Student: The target is a jacalin-type lectin domain-containing protein from Ceratobasidium sp. AG-Ba: MEPTPAISALYGGGRSPEAMGQPYDDMGELGPRLDTKHPIESLSVSWGNVIDGISITYRLKNNETLKKEHGSQTGPGRKIDTITLEPTENIIEVSGVQGESLEHSDWGCQVTRLSFTIFDYATGLTRSVGMLGAGKQLDQESRQDILVRGPLAGLKGISNDKASLVGLNTVQFYTLSPV

The starting minibinder is: MAITEEERRRLQRELDRGADEAAASGDRRLARRFQAALSKLMVLALFARSDGAPERAFEGIKRSLEETKEEWERSR

All structures and outcomes here are computed predictions, not laboratory measurements.

What does R32->Y do to the binder?

Tutor: It ranks about the same. On helix 2, R32 forms a salt bridge with the target's E93. Tyrosine hydrogen-bonds to E93 instead and lies against target R149, which may compensate. The start remains the current lead.

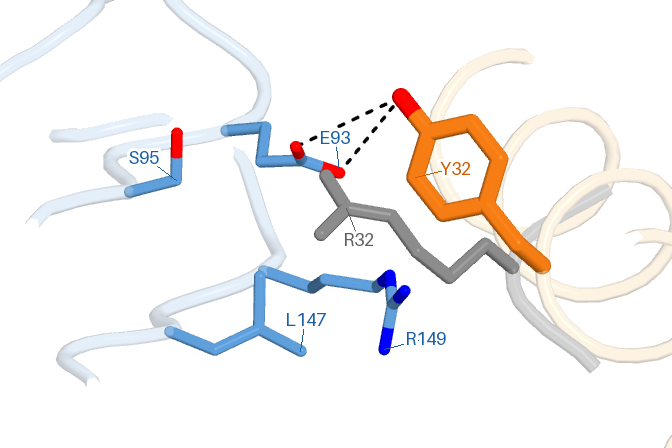
R32->Y near target E93 and R149, with the old side chain gray, the new one orange and target residues blue. Each close-up shows one of several predicted models, with close polar atoms joined by dashes; the description keeps to bonds found in a majority of the models.

Student: What about Q35->T + K40->V + L44->I?

Tutor: This candidate ranks lower, with no reliable binding pose. In the current lead, Q35 rests on target R149, K40 covers I92 and F119, and L44 grazes Y121. All three replacements are beta-branched and may strain helix 2, but their effects can't be separated.

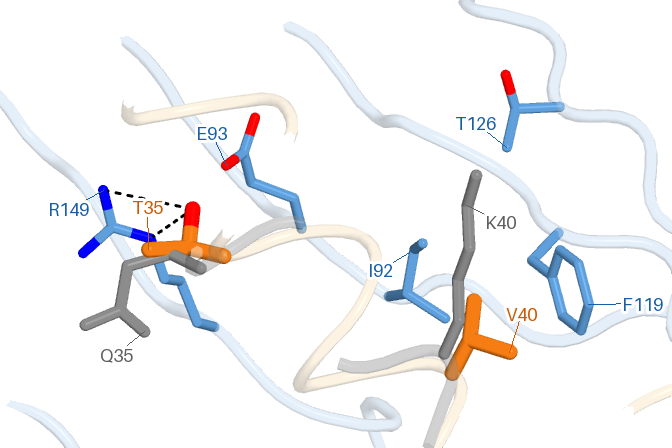
K40->V and Q35->T near target I92, F119 and R149.

Student: And L44->D + L46->K + R49->Y?

Tutor: A weaker binder is expected, and its placement is uncertain. L46 normally nestles against the target's P3, P151 and L176, a nonpolar patch that probably disfavors lysine's charge. Charging position 44 or altering loop residue 49, which has no steady contact, could also contribute.

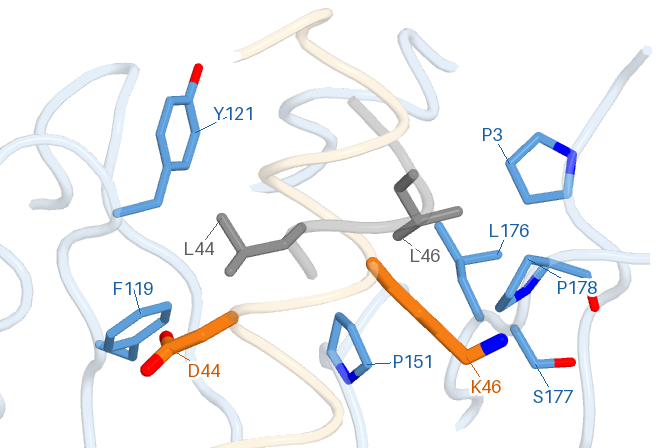
L46->K and L44->D laid onto the earlier pose, near target P3, Y121, P151 and L176.

Student: How does Q35->E + L46->M + R56->Q fare?

Tutor: Its rank is essentially unchanged. E35 makes a salt bridge with target R149, and flexible M46 keeps leucine's contacts while reaching S177 and P178. On helix 3, however, Q56 loses arginine's hydrogen bond to the target's A122 backbone. Gains and losses may cancel.

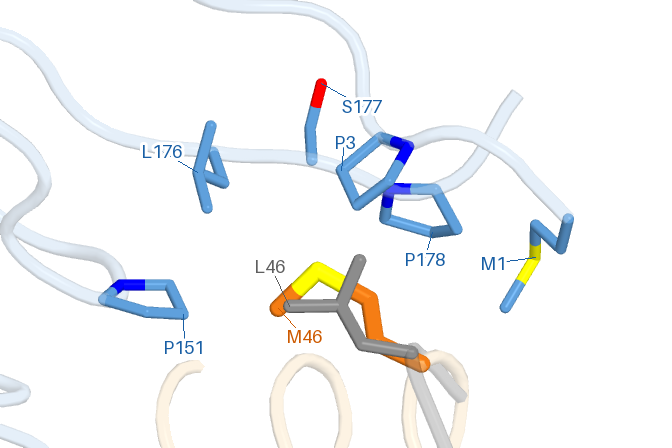
L46->M beside target P3, P151, L176, S177 and P178.

Student: What happens with R8->H + R32->W + M42->L?

Tutor: Again, it ranks about level. W32 trades the salt bridge for packing against target E93, L147 and R149. L42 sits on P151 and P178 as methionine does, suggesting either nonpolar side chain serves. H8, on helix 1, loses a faint contact with P178.

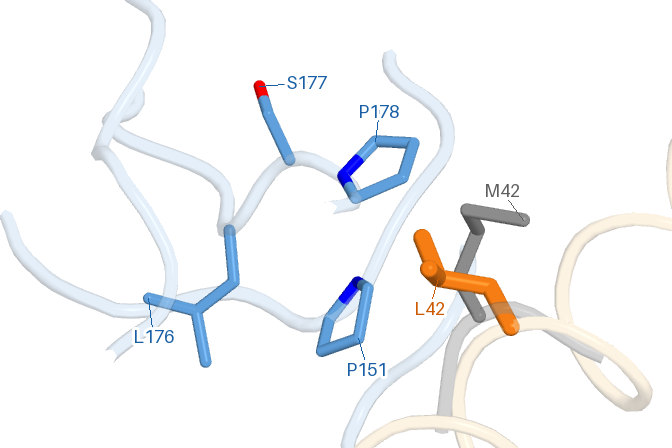
M42->L beside target P151 and P178.

Student: And R8->F alone?

Tutor: It is expected to be a stronger binder and becomes the current lead. The contacts don't explain why: arginine only brushes target P178, and phenylalanine has no steady partner in this model. Elsewhere, binder Q35 gains a hydrogen bond to R149, while S39 loses its bonds to the target backbone.

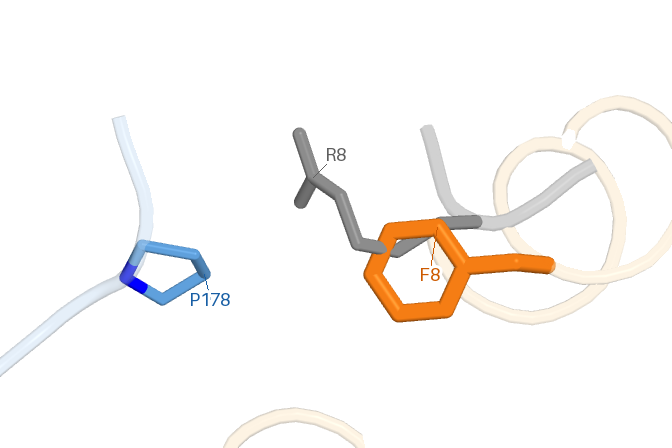
R8->F near target P178.

Student: What does Q35->D + L46->F give?

Tutor: It ranks below the current lead and finds no convincing pose. Aspartate may be too short to replace Q35's hydrogen bond to target R149, and it favors helices less. A rigid ring may also fit poorly where L46 meets P3, L176, S177 and P178. Either edit could be responsible.

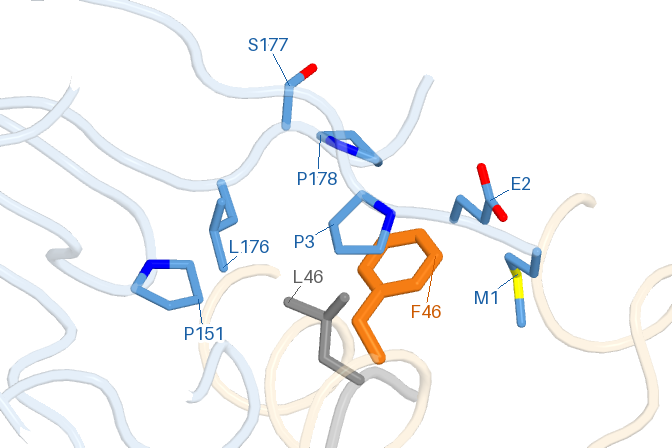
L46->F beside target P3, L176, S177 and P178.

Student: What about V43->A?

Tutor: Weaker binding is predicted, with no dependable pose. V43, on helix 2, sits among the target's N90, F119, Y121 and P151. Alanine probably leaves that largely hydrophobic pocket underfilled, and here the loss traces to a single edit.

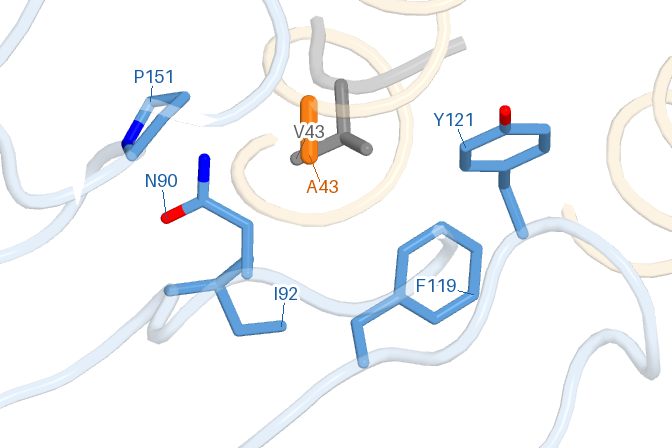
V43->A among target N90, I92, F119, Y121 and P151.

Student: And M42->E + L46->A?

Tutor: That ranks lower too, without a well-defined complex. M42 and L46, a helical turn apart, both cover target P178. Charging one and shrinking the other plausibly strips away the nonpolar surface that matches this patch.

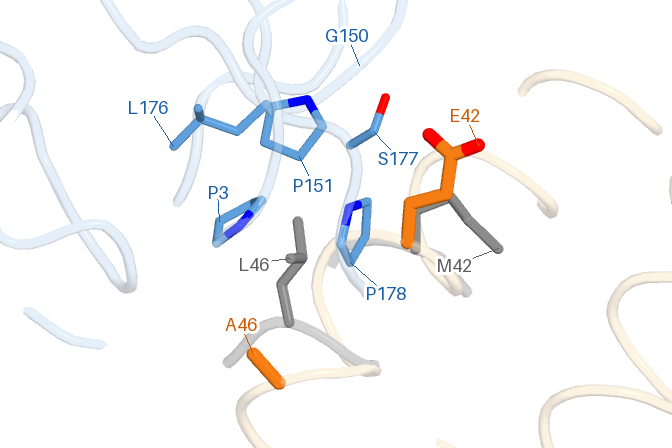
L46->A and M42->E near target P3, L176 and P178.

Student: How about L46->I + A57->T?

Tutor: This candidate ranks higher, and both edits carry forward. I46 keeps leucine's partners. On helix 3, A57 only skims target Y121 and G124, whereas threonine packs against F119 and G124 and hydrogen-bonds to Y121's backbone. Its methyl and hydroxyl groups seem suited to that mixed surface, though neither edit is tested alone. Binder S50 also gains a hydrogen bond to target K37.

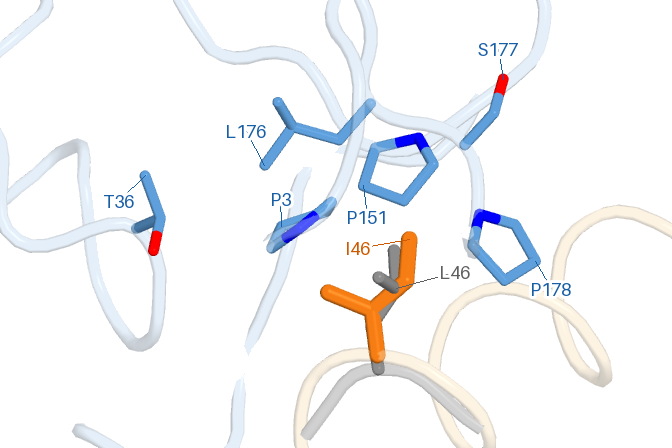
L46->I beside target P3, L176, S177 and P178.

Student: What does P54->E do?

Tutor: It is expected to be a weaker binder. P54, on helix 3, rests against target Y121, while glutamate makes no steady contact, and the bond from S50 to K37 disappears. In this setting, proline may help hold that region in place.

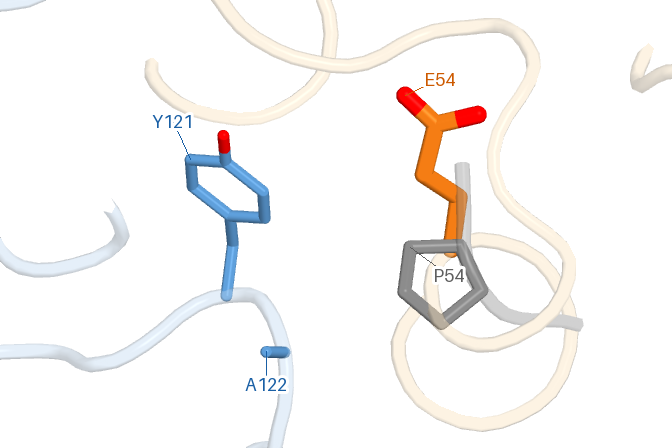
P54->E near target Y121 and A122.

Student: And Q35->N + A37->I + R56->K?

Tutor: The trio ranks higher and becomes the current lead, for reasons the contacts don't reveal. N35 still touches target R149 but loses glutamine's hydrogen bond. Neither position 37 on helix 2 nor 56 on helix 3 steadily touches the target, before or after.

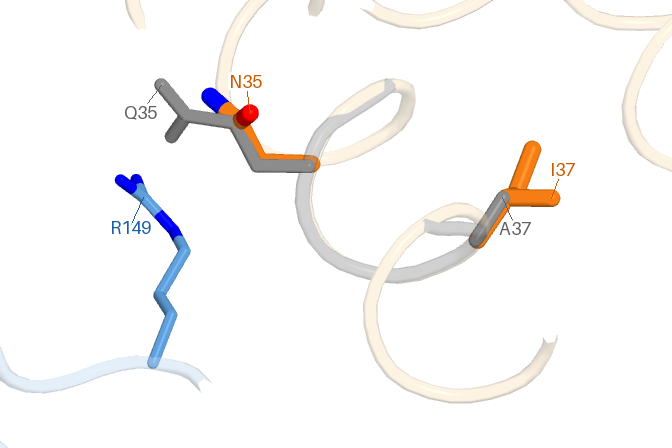
Q35->N and A37->I, with target R149.

Student: What comes of V43->N + R49->I?

Tutor: It ranks far lower. N43 stays in valine's pocket but loses target Y121, and burying a polar amide beside F119 and P151 is probably costly. In the loop, I49 gives up arginine's contact with target M1 and just brushes P178. The salt bridge from binder R32 to E93 also goes, so position 43 may not explain everything.

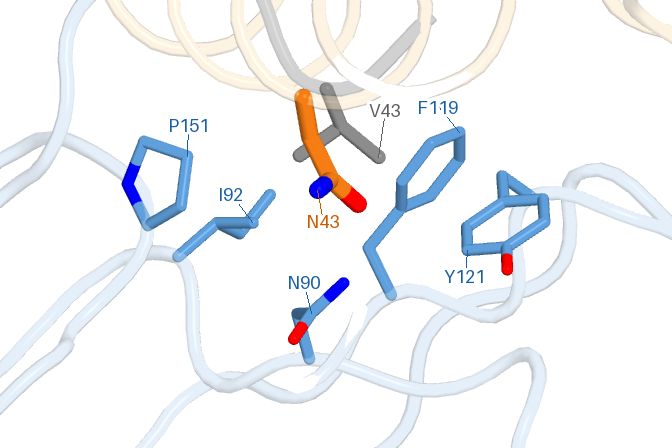
V43->N among target N90, I92, F119, Y121 and P151.

Student: What about K40->L + P54->F + T57->E?

Tutor: A much weaker binder is expected, with no trustworthy pose. The edits replace K40 against target I92 and F119, P54 against Y121 and A122, and T57 with its bond to Y121's backbone. Glutamate at 57 seems a poor match for nearby F119, but the blame can't be assigned.

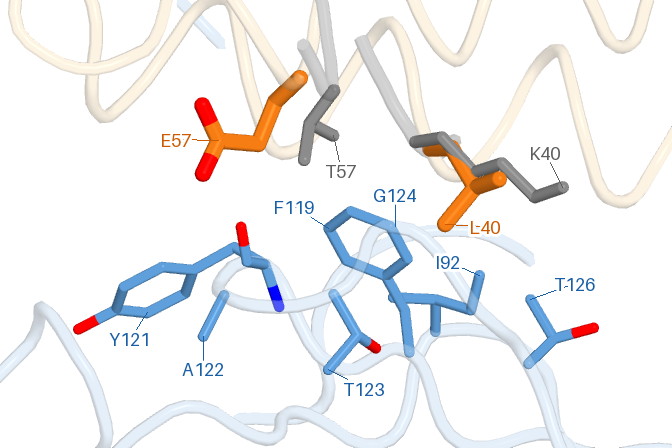
K40->L and T57->E near target I92, F119 and Y121.

Student: And N35->F + A48->G + P54->E?

Tutor: This one ranks higher and takes over as the current lead. F35 lies against target R149, where an aromatic ring can favorably meet the positive charge. G48 loosens the loop's contact with Y121, while binder F47 gains a backbone hydrogen bond to that residue and A53 reaches A122. E54 now packs against Y121, although the same edit alone ranks lower in an earlier design. Glycine may let the loop resettle, but no edit earns individual credit.

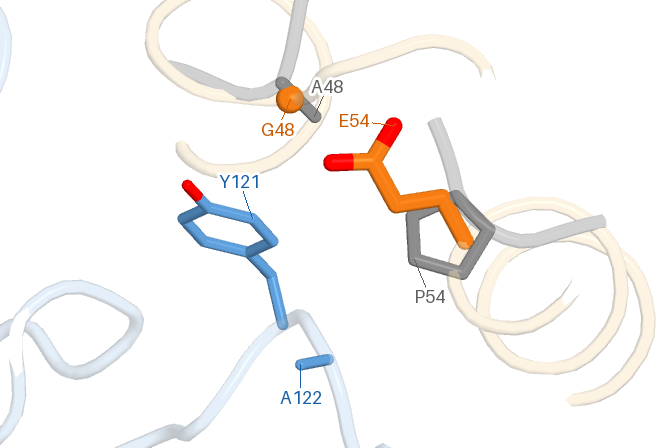
P54->E and A48->G near target Y121 and A122.

Student: Which design is best overall?

Tutor: That candidate, which ranks far above the start and has a confidently predicted interface. It carries R8->F + Q35->F + A37->I + L46->I + A48->G + P54->E + R56->K + A57->T: MAITEEEFRRLQRELDRGADEAAASGDRRLARRFFAILSKLMVLAIFGRSDGAEEKTFEGIKRSLEETKEEWERSR

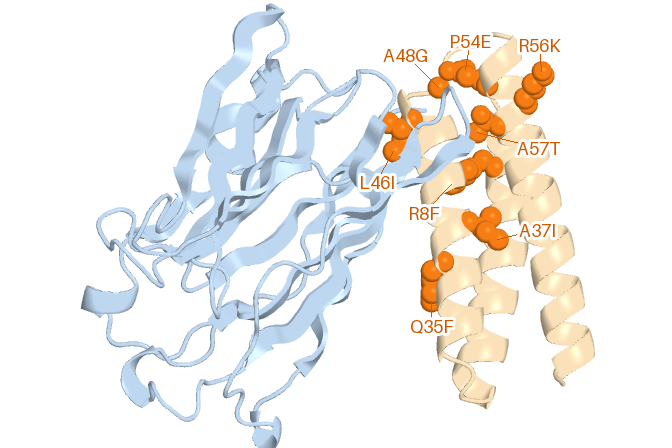
The final complex, with the target pale blue, the binder pale orange and side chains that differ from the start as orange spheres.

Student: So what does this target want from a binder?

Tutor: The predictions favor a largely nonpolar face on helix 2. V43 fills the pocket by target F119, Y121 and P151, with F47 alongside and K40 over I92 and F119. Methionine or leucine at 42 and a medium aliphatic side chain at 46 cover the patch around P178, which F8 also touches in the final model. On helix 3, threonine at 57 offers both packing and hydrogen bonds to the target backbone.

The edge by E93 and R149 is more tolerant, accepting arginine, tyrosine or tryptophan at 32, and phenylalanine, asparagine, glutamine or glutamate at 35. Position 54 depends on its context.

The predictions most clearly disfavor shrinking V43. On evidence from combined edits, they also argue against a polar residue at 43, charge at 42, 46 or 57, alanine or phenylalanine at 46, and replacing K40 with valine or leucine.